Engineer: The site on this DNA starvation/stationary phase protection protein from a Gracilibacteria bacterium mixes charged helices with a loop of exposed backbone. How does an antibody Fv grip groups that water already satisfies?

Target: MMNEETKNLSTSALNHLLAAFTVTAQNARFCHWNVVGPVFEDNHEMFEDLYTFLAESIDEIAERVRALQEFPMSKLADYLTETSLQEYSLPMTAPQMQGAVLKDLEHISDEMHTFIKNTEDDHVTQDLIIGLKKEIEKKAWMFRAMLGK

Starting Fv: VH: DVQLQESGPSLVKPSQTLSLTCSVTGDSININTWSWIRKFPGNRLEYMGYVSNDGSLNYNPSLKSRISITRDTSKNQYYLDLNSVTTEDTATYYCANLQYGYWGQGTLVTVSA VL: DIVLTQSPATLSVTPGNSVSLSCRASQSVSRKFHWYQQKSHESPRLLIKYAYIQHSGIPSRFSGSGSGTDFTLSINSVETEDFGMYFCQQGFGGSVTFGGGTKLEIK

Predicted complex (target, then binder):
Amino acid sequence: MMNEETKNLSTSALNHLLAAFTVTAQNARFCHWNVVGPVFEDNHEMFEDLYTFLAESIDEIAERVRALQEFPMSKLADYLTETSLQEYSLPMTAPQMQGAVLKDLEHISDEMHTFIKNTEDDHVTQDLIIGLKKEIEKKAWMFRAMLGK
Amino acid sequence: DVQLQESGPSLVKPSQTLSLTCSVTGDSININTWSWIRKFPGNRLEYMGYVSNDGSLNYNPSLKSRISITRDTSKNQYYLDLNSVTTEDTATYYCANLQYGYWGQGTLVTVSA
Amino acid sequence: DIVLTQSPATLSVTPGNSVSLSCRASQSVSRKFHWYQQKSHESPRLLIKYAYIQHSGIPSRFSGSGSGTDFTLSINSVETEDFGMYFCQQGFGGSVTFGGGTKLEIK
Repeated sequence: MMNEETKNLSTSALNHLLAAFTVTAQNARFCHWNVVGPVFEDNHEMFEDLYTFLAESIDEIAERVRALQEFPMSKLADYLTETSLQEYSLPMTAPQMQGAVLKDLEHISDEMHTFIKNTEDDHVTQDLIIGLKKEIEKKAWMFRAMLGK
Repeated sequence: DVQLQESGPSLVKPSQTLSLTCSVTGDSININTWSWIRKFPGNRLEYMGYVSNDGSLNYNPSLKSRISITRDTSKNQYYLDLNSVTTEDTATYYCANLQYGYWGQGTLVTVSA
Repeated sequence: DIVLTQSPATLSVTPGNSVSLSCRASQSVSRKFHWYQQKSHESPRLLIKYAYIQHSGIPSRFSGSGSGTDFTLSINSVETEDFGMYFCQQGFGGSVTFGGGTKLEIK
């Protein structure tokens, strides 16, 4: 069994990611529902692919917290309090939606750098976070490419 | 890259209104939350207020009777009005996005007769 | 109002040594707590967000710890470019306040 300090660092990192991924997933749904314009179908699919990936990732994160014998943060209000990410509001153009999602993914990826360091004594949690960071960066690249960057 | 730039007068007379503009490039002001902060002589920082993505406002209670924050999304600018200024309002004024750590260069405003 | 008390007010250090800066909140702010650096004639620079999360581009020698009311910024092996003012900031419950600052100066 891991010591209490290591478990607390892992649980803290996982709960922060749980909050960030949940808010991002809902923002991706917001974009999926509201996007318009000449590349509608590509945007519509990309936002759906994102929130589908995040939904799967949310489950993995929460179940890892349970495997550590802790309880995952589970209330929407608590997620909004925990994360710095903001819910989107209309009006937004398709490029603004792509740009906002990209900035949020980059923000999450930067925070995961600290979480990877802080979980160095919990290899299983660290490996999970490394794998998620890889996928987040791949999603960020795809949105960056859509913006011509 | 996101850039914020303050503009406005550097000298304001007591009892007048201090009016500043923040011009934002690289991001849209109807997305995220945009703040005004000031630094007094002697290095004390004071949060003044913000406007959020949906136009909602938050003001420091100590300034609520004198402060107004507005925006013009077509120009990608947001504004500070501080009424009835005194010499104690002499400070460097910053616009900022605190979530992402973006700050303008700051503009010194001196309140003097 | 949530008051942030920074200590010490001034900290003199020889480059290469390590230091810790303290900030105490008058009530719990959980981890809605951030550290900034401000050098003369520059804008504030975000260092650490949410008590311990390093902001993008910040050197690894800067780290943060604490939760609730007691927070620490640590600088391992201070470099000459690190001298200046350091401020803590809380954002709990829609409130935004800053500490009075700690001046880090060469010994």

Analyst: It has to replace that water with well-placed hydrogen bonds and close packing. All structures and binding effects here are predictions, not measurements. Residues marked heavy or light are the antibody's, numbered sequentially along each chain; the rest are the target's. Each variant is compared with the reference, the best design so far.

Engineer: Heavy Y100, in CDR-H3, hydrogen-bonds to D104 and packs against H107. Y100W: keep or toss, binding-wise?

Analyst: Either. Predicted binding is about the same, so the reference stands. Tryptophan loses the bond but lies against K103 and H107, which may compensate.

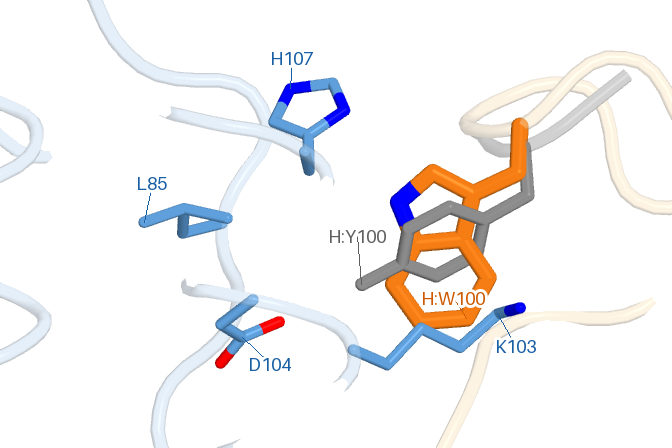
Heavy Y100W near K103, D104 and H107, with the old side chain gray, the new one orange and target residues blue. Here and below, any dashes link polar atoms that lie close in one sampled model; the description keeps to bonds found in a majority of the models.

Engineer: Heavy I31 rests on M92, light K32 bonds to T81's backbone, and light S56 bonds to D110. Do heavy I31H, light K32P and light S56K together improve binding?

Analyst: No, they make predicted binding far worse, with no reliable placement on the target. Proline cannot replace lysine's bond, but any of the three could be responsible.

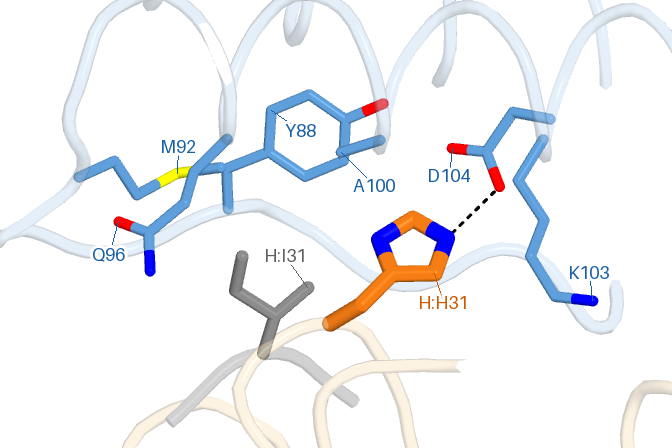
Heavy I31H near M92 and Q96.

Engineer: Light Y52, in CDR-L2, bonds to S12 and leans on F115. In the model, does Y52A tighten or loosen the complex?

Analyst: It loosens it greatly, leaving the pose uncertain. A methyl group probably cannot bridge those two helical residues as tyrosine does.

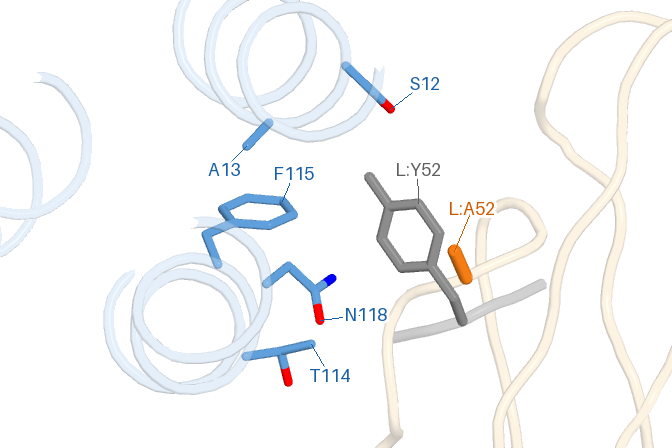
Light Y52A near S12 and F115.

Engineer: Light Q54 bonds to T114 through its own backbone. Q54G: keep or toss?

Analyst: Toss; predicted binding worsens. Glycine only grazes T114. The side chain may help hold the backbone in position for that bond.

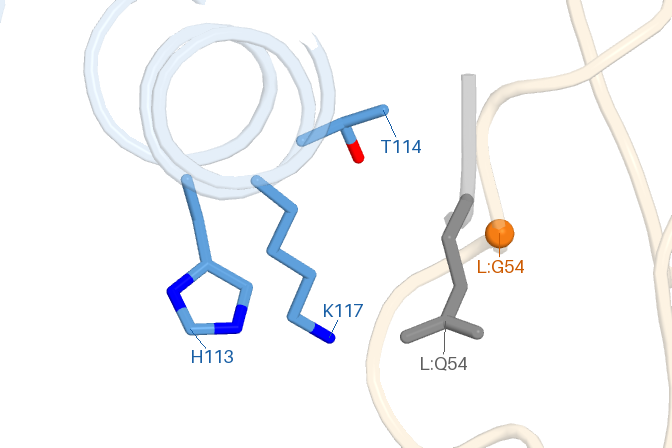
Light Q54G near T114 and K117.

Engineer: Heavy N53 bonds to E87's backbone, heavy Y102 to K103, and light S56 to D110. Do heavy N53D, heavy Y102H and light S56P improve binding?

Analyst: No, predicted binding is much worse, and no dependable pose emerges. Aspartate beside acidic E87 could be repelled, though all three bonding side chains change at once.

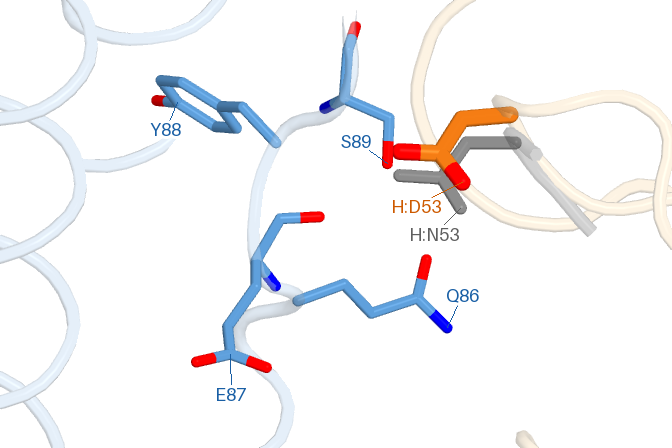
Heavy N53D near Q86 and E87.

Engineer: Heavy N30, in CDR-H1, bonds to P91's backbone. Does N30L tighten or loosen the modelled complex?

Analyst: It loosens it, and the placement becomes doubtful. Leucine is similar in size but cannot donate a hydrogen bond, which is likely what matters.

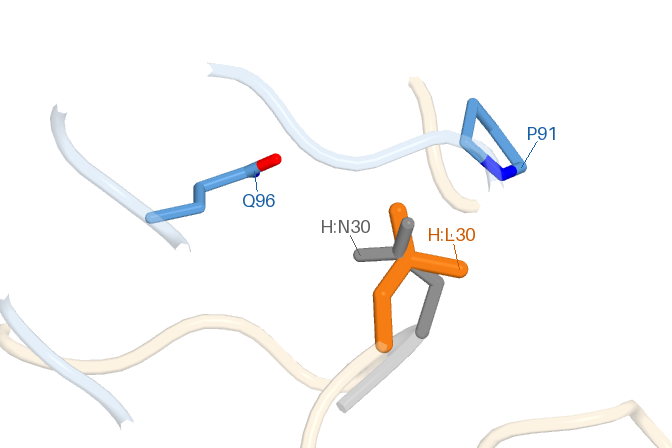
Heavy N30L near P91 and Q96.

Engineer: Heavy Q99 touches S84 and bonds to its backbone; light R31 bonds to S12. Heavy Q99R with light R31H: keep or toss?

Analyst: Keep; predicted binding improves, making this the reference. Heavy R99 retains the S84 contacts, packs along L85 and Q86, and bonds to Q86. Light H31 has no lasting contact. Arginine's reach and extra donors plausibly explain the gain, though neither mutation is tested alone.

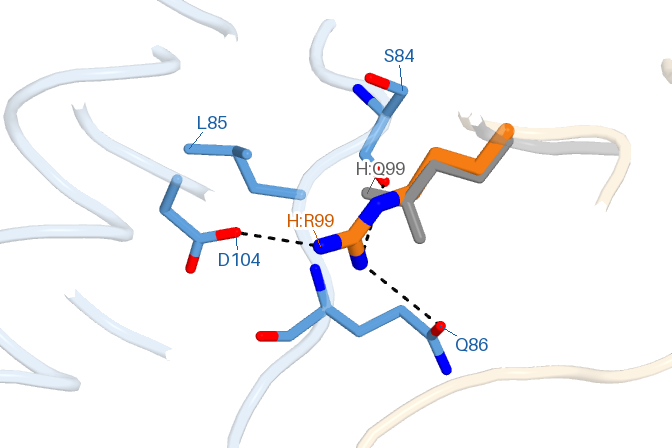
Heavy Q99R near S84, L85, Q86 and D104.

Engineer: Heavy T33 bonds to Q86, heavy Y100 contacts K103, D104 and H107, and light Q54 bonds to T114. Do heavy T33S, heavy Y100M and light Q54L improve binding?

Analyst: No, predicted binding falls sharply. Serine still bonds to Q86, but methionine finds no stable partner and leucine only brushes T114. Heavy R99 also loses its Q86 bond, so several losses may add up.

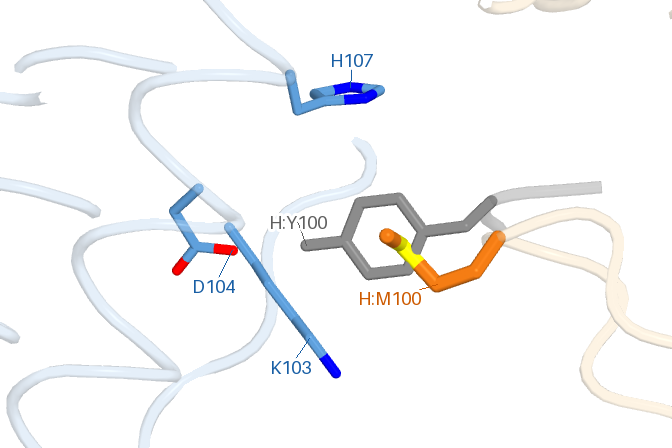
Heavy Y100M near K103, D104 and H107.

Engineer: Light S56 bonds to D110. Does S56G tighten or loosen the complex?

Analyst: Neither; modelled binding is essentially unchanged, and the reference stays. Glycine bonds to D110 through its backbone, so the hydroxyl seems dispensable.

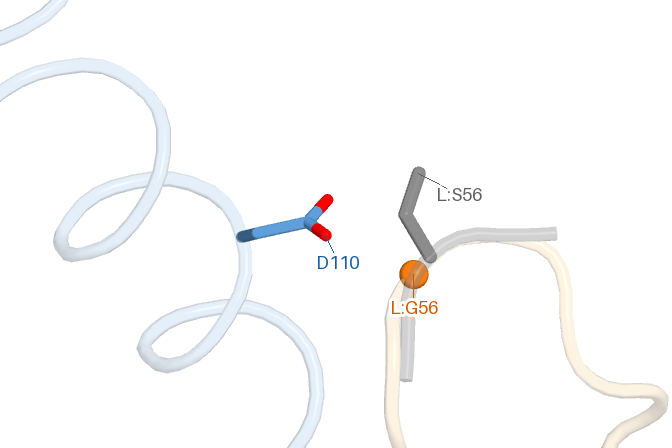
Light S56G near D110.

Engineer: Heavy Y100 still contacts K103, D104 and H107, and light Y50 rests on S84. Heavy Y100R with light Y50Q: keep or toss?

Analyst: Toss; predicted binding is far worse. Arginine forms a salt bridge with D104 and glutamine bonds to E82's backbone, but both rings' packing disappears, as does heavy R99's bond to Q86. Polar gains apparently fail to cover those losses.

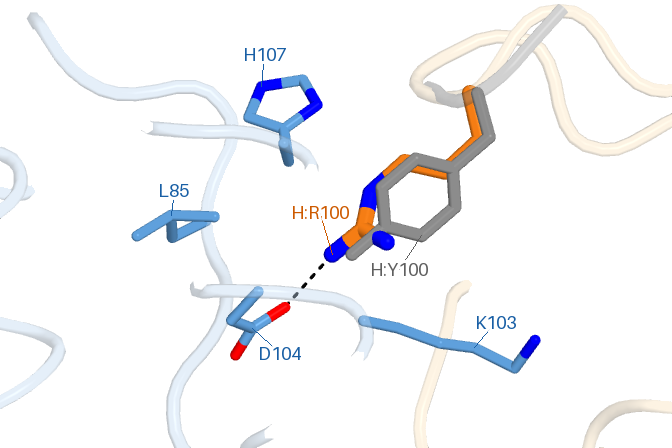
Heavy Y100R near K103, D104 and H107.

Engineer: Heavy R99 runs along S84, L85 and Q86. Does R99P improve binding?

Analyst: No, it makes predicted binding much worse. Proline hardly reaches S84 or H107 and has no donor for the target loop. It may also distort CDR-H3.

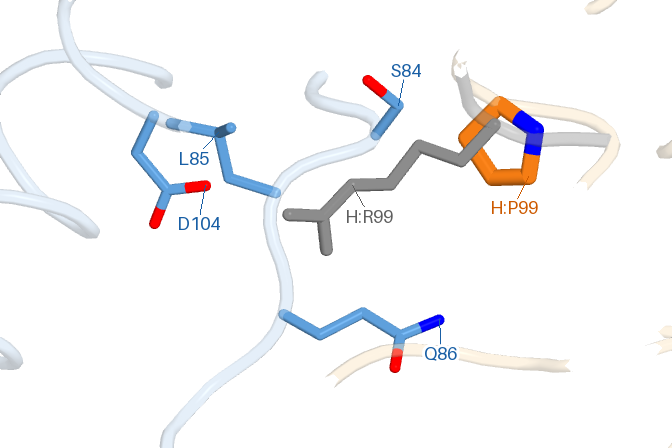
Heavy R99P near S84, L85 and Q86.

Engineer: Back to light S56 and its D110 bond. Does S56N tighten or loosen the modelled complex?

Analyst: Neither, so serine stays. Asparagine rests against D110 without the bond, suggesting that bond contributes little.

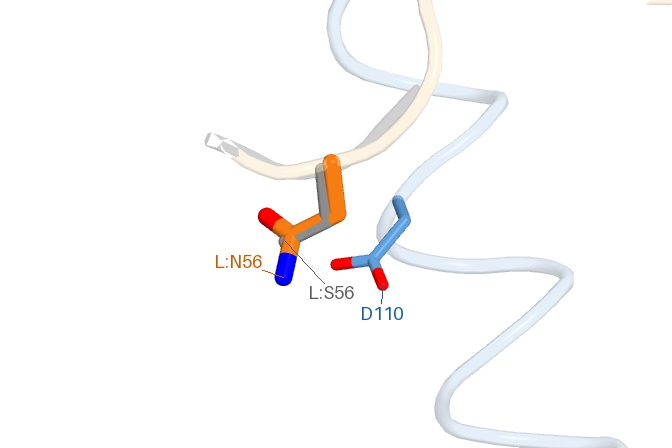
Light S56N near D110.

Engineer: Heavy Y100 contacts K103, D104 and H107, light K32 holds T81, and light G91 has no regular partner. Heavy Y100W, light K32R and light G91D: keep or toss?

Analyst: Keep; predicted binding improves, and all three enter the reference. Light R32 bonds to the backbones of both T81 and T83, while light Y50 and light F92 gain packing. Tryptophan lies on H107, and aspartate makes no consistent contact. Since tryptophan alone was neutral earlier, arginine's branched donor group is a plausible but unproven cause.

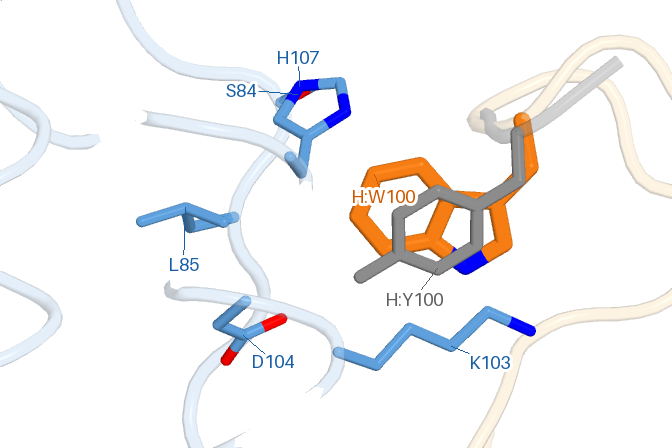
Heavy Y100W near K103, D104 and H107.

Engineer: Light Y50 now packs against H16, T83 and S84, and bonds to S84's backbone. Does Y50L improve binding?

Analyst: Yes, in the prediction, and it becomes the reference. Leucine touches only T83, while light H31 gains a bond to E82. A smaller side chain may let neighbors settle, but the contacts don't clearly explain the gain.

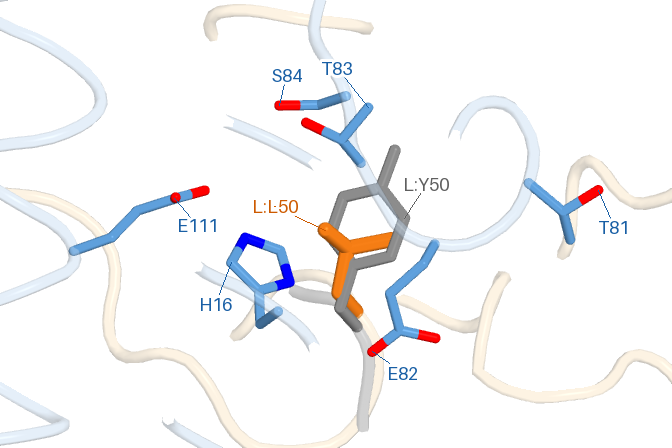
Light Y50L near H16, T83 and S84.

Engineer: Heavy N53 bonds to Q86 and E87, light R32 to T81 and T83, and light Y52 spans S12 and F115. Do heavy N53I, light R32I and light Y52L tighten or loosen the modelled complex?

Analyst: They loosen it, and the antibody shifts. Heavy I53 packs against Q86 and Y88, light L52 moves to T114 and K117, and light I32 merely skims H16 and E111. None of these side chains can hydrogen-bond, which probably costs the original alignment.

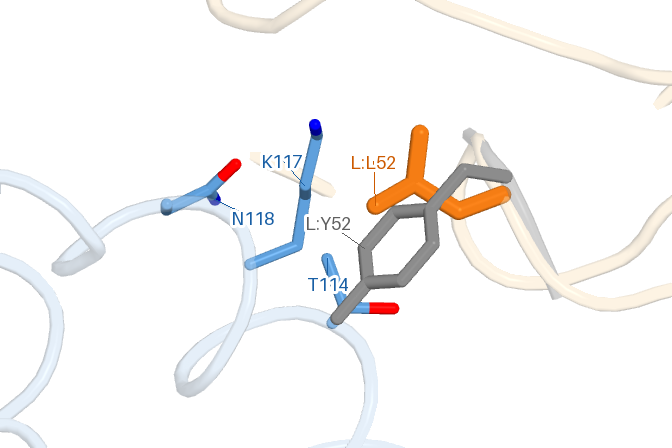
Light Y52L near T114 and K117, with the old binder laid onto the new pose.

Engineer: Heavy W100 lies on K103 and H107, light H31 bonds to E82, and light R32 to T81 and T83. Heavy W100M, light H31R and light R32K: keep or toss?

Analyst: Toss; predicted binding drops steeply. The light mutations restore the starting bonds to S12 and T81, without those to E82 and T83. Methionine scarcely meets H107, again suggesting a ring suits that spot, though its share is unresolved.

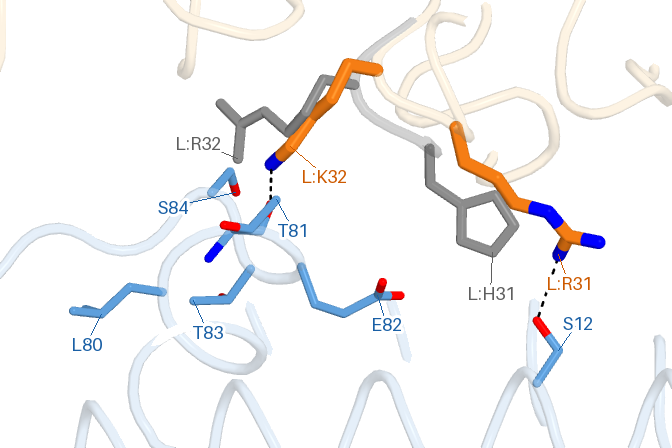
Light R32K and H31R near S12, T81, E82 and T83.

Engineer: Heavy T33 bonds to Q86, light I53 nestles among H16, E111 and F115, and light S56 just grazes D110. Do heavy T33V, light I53F and light S56F improve binding?

Analyst: No, predicted binding is far worse, with no trustworthy pose. Valine lacks threonine's hydroxyl and the phenylalanines may crowd the helices, but these effects cannot be separated.

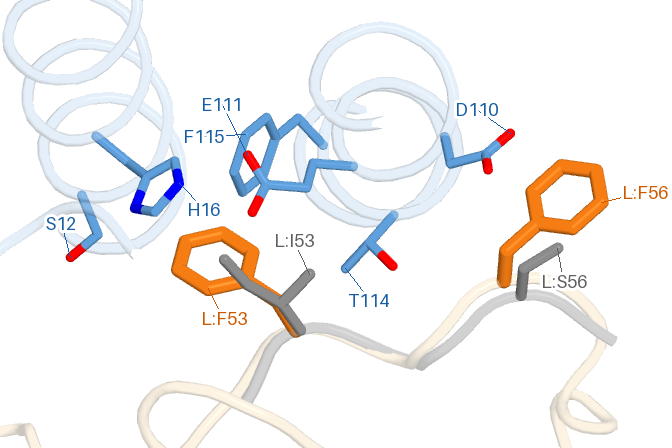
Light I53F and S56F near H16, D110, E111 and F115, with the variant laid onto the earlier pose.

Engineer: Which design comes out best?

Analyst: The one carrying heavy Q99R and Y100W with light R31H, K32R, Y50L and G91D. Its predicted binding is far better than the start's, and its interface is modelled with confidence.

Final Fv: VH: DVQLQESGPSLVKPSQTLSLTCSVTGDSININTWSWIRKFPGNRLEYMGYVSNDGSLNYNPSLKSRISITRDTSKNQYYLDLNSVTTEDTATYYCANLRWGYWGQGTLVTVSA VL: DIVLTQSPATLSVTPGNSVSLSCRASQSVSHRFHWYQQKSHESPRLLIKLAYIQHSGIPSRFSGSGSGTDFTLSINSVETEDFGMYFCQQDFGGSVTFGGGTKLEIK

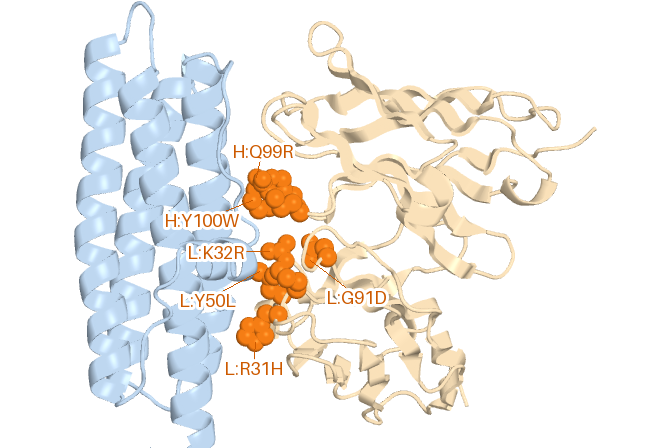
The final complex, with the target pale blue, the binder pale orange and side chains that differ from the start as orange spheres.

Engineer: So what does this target want?

Analyst: The predictions favor hydrogen-bond donors along its loop: arginine at light 32 for the T81 and T83 backbone, asparagine at heavy 30 for P91, and arginine at heavy 99 for S84 and Q86, where it also ends up forming a salt bridge with D104. Heavy T33 and heavy N53 add bonds to Q86.

On the helices, they favor an aromatic ring at heavy 100 against K103 and H107, tyrosine at light 52 between S12 and F115, and glutamine at light 54 by T114, with light I53 packed alongside. Leucine suits light 50, and light 56 tolerates glycine or asparagine.

They disfavor proline at heavy 99, stripping the side chains at light 52 or 54, and replacing loop-binding donors with hydrocarbons. Preferences drawn only from combined mutations remain the least certain.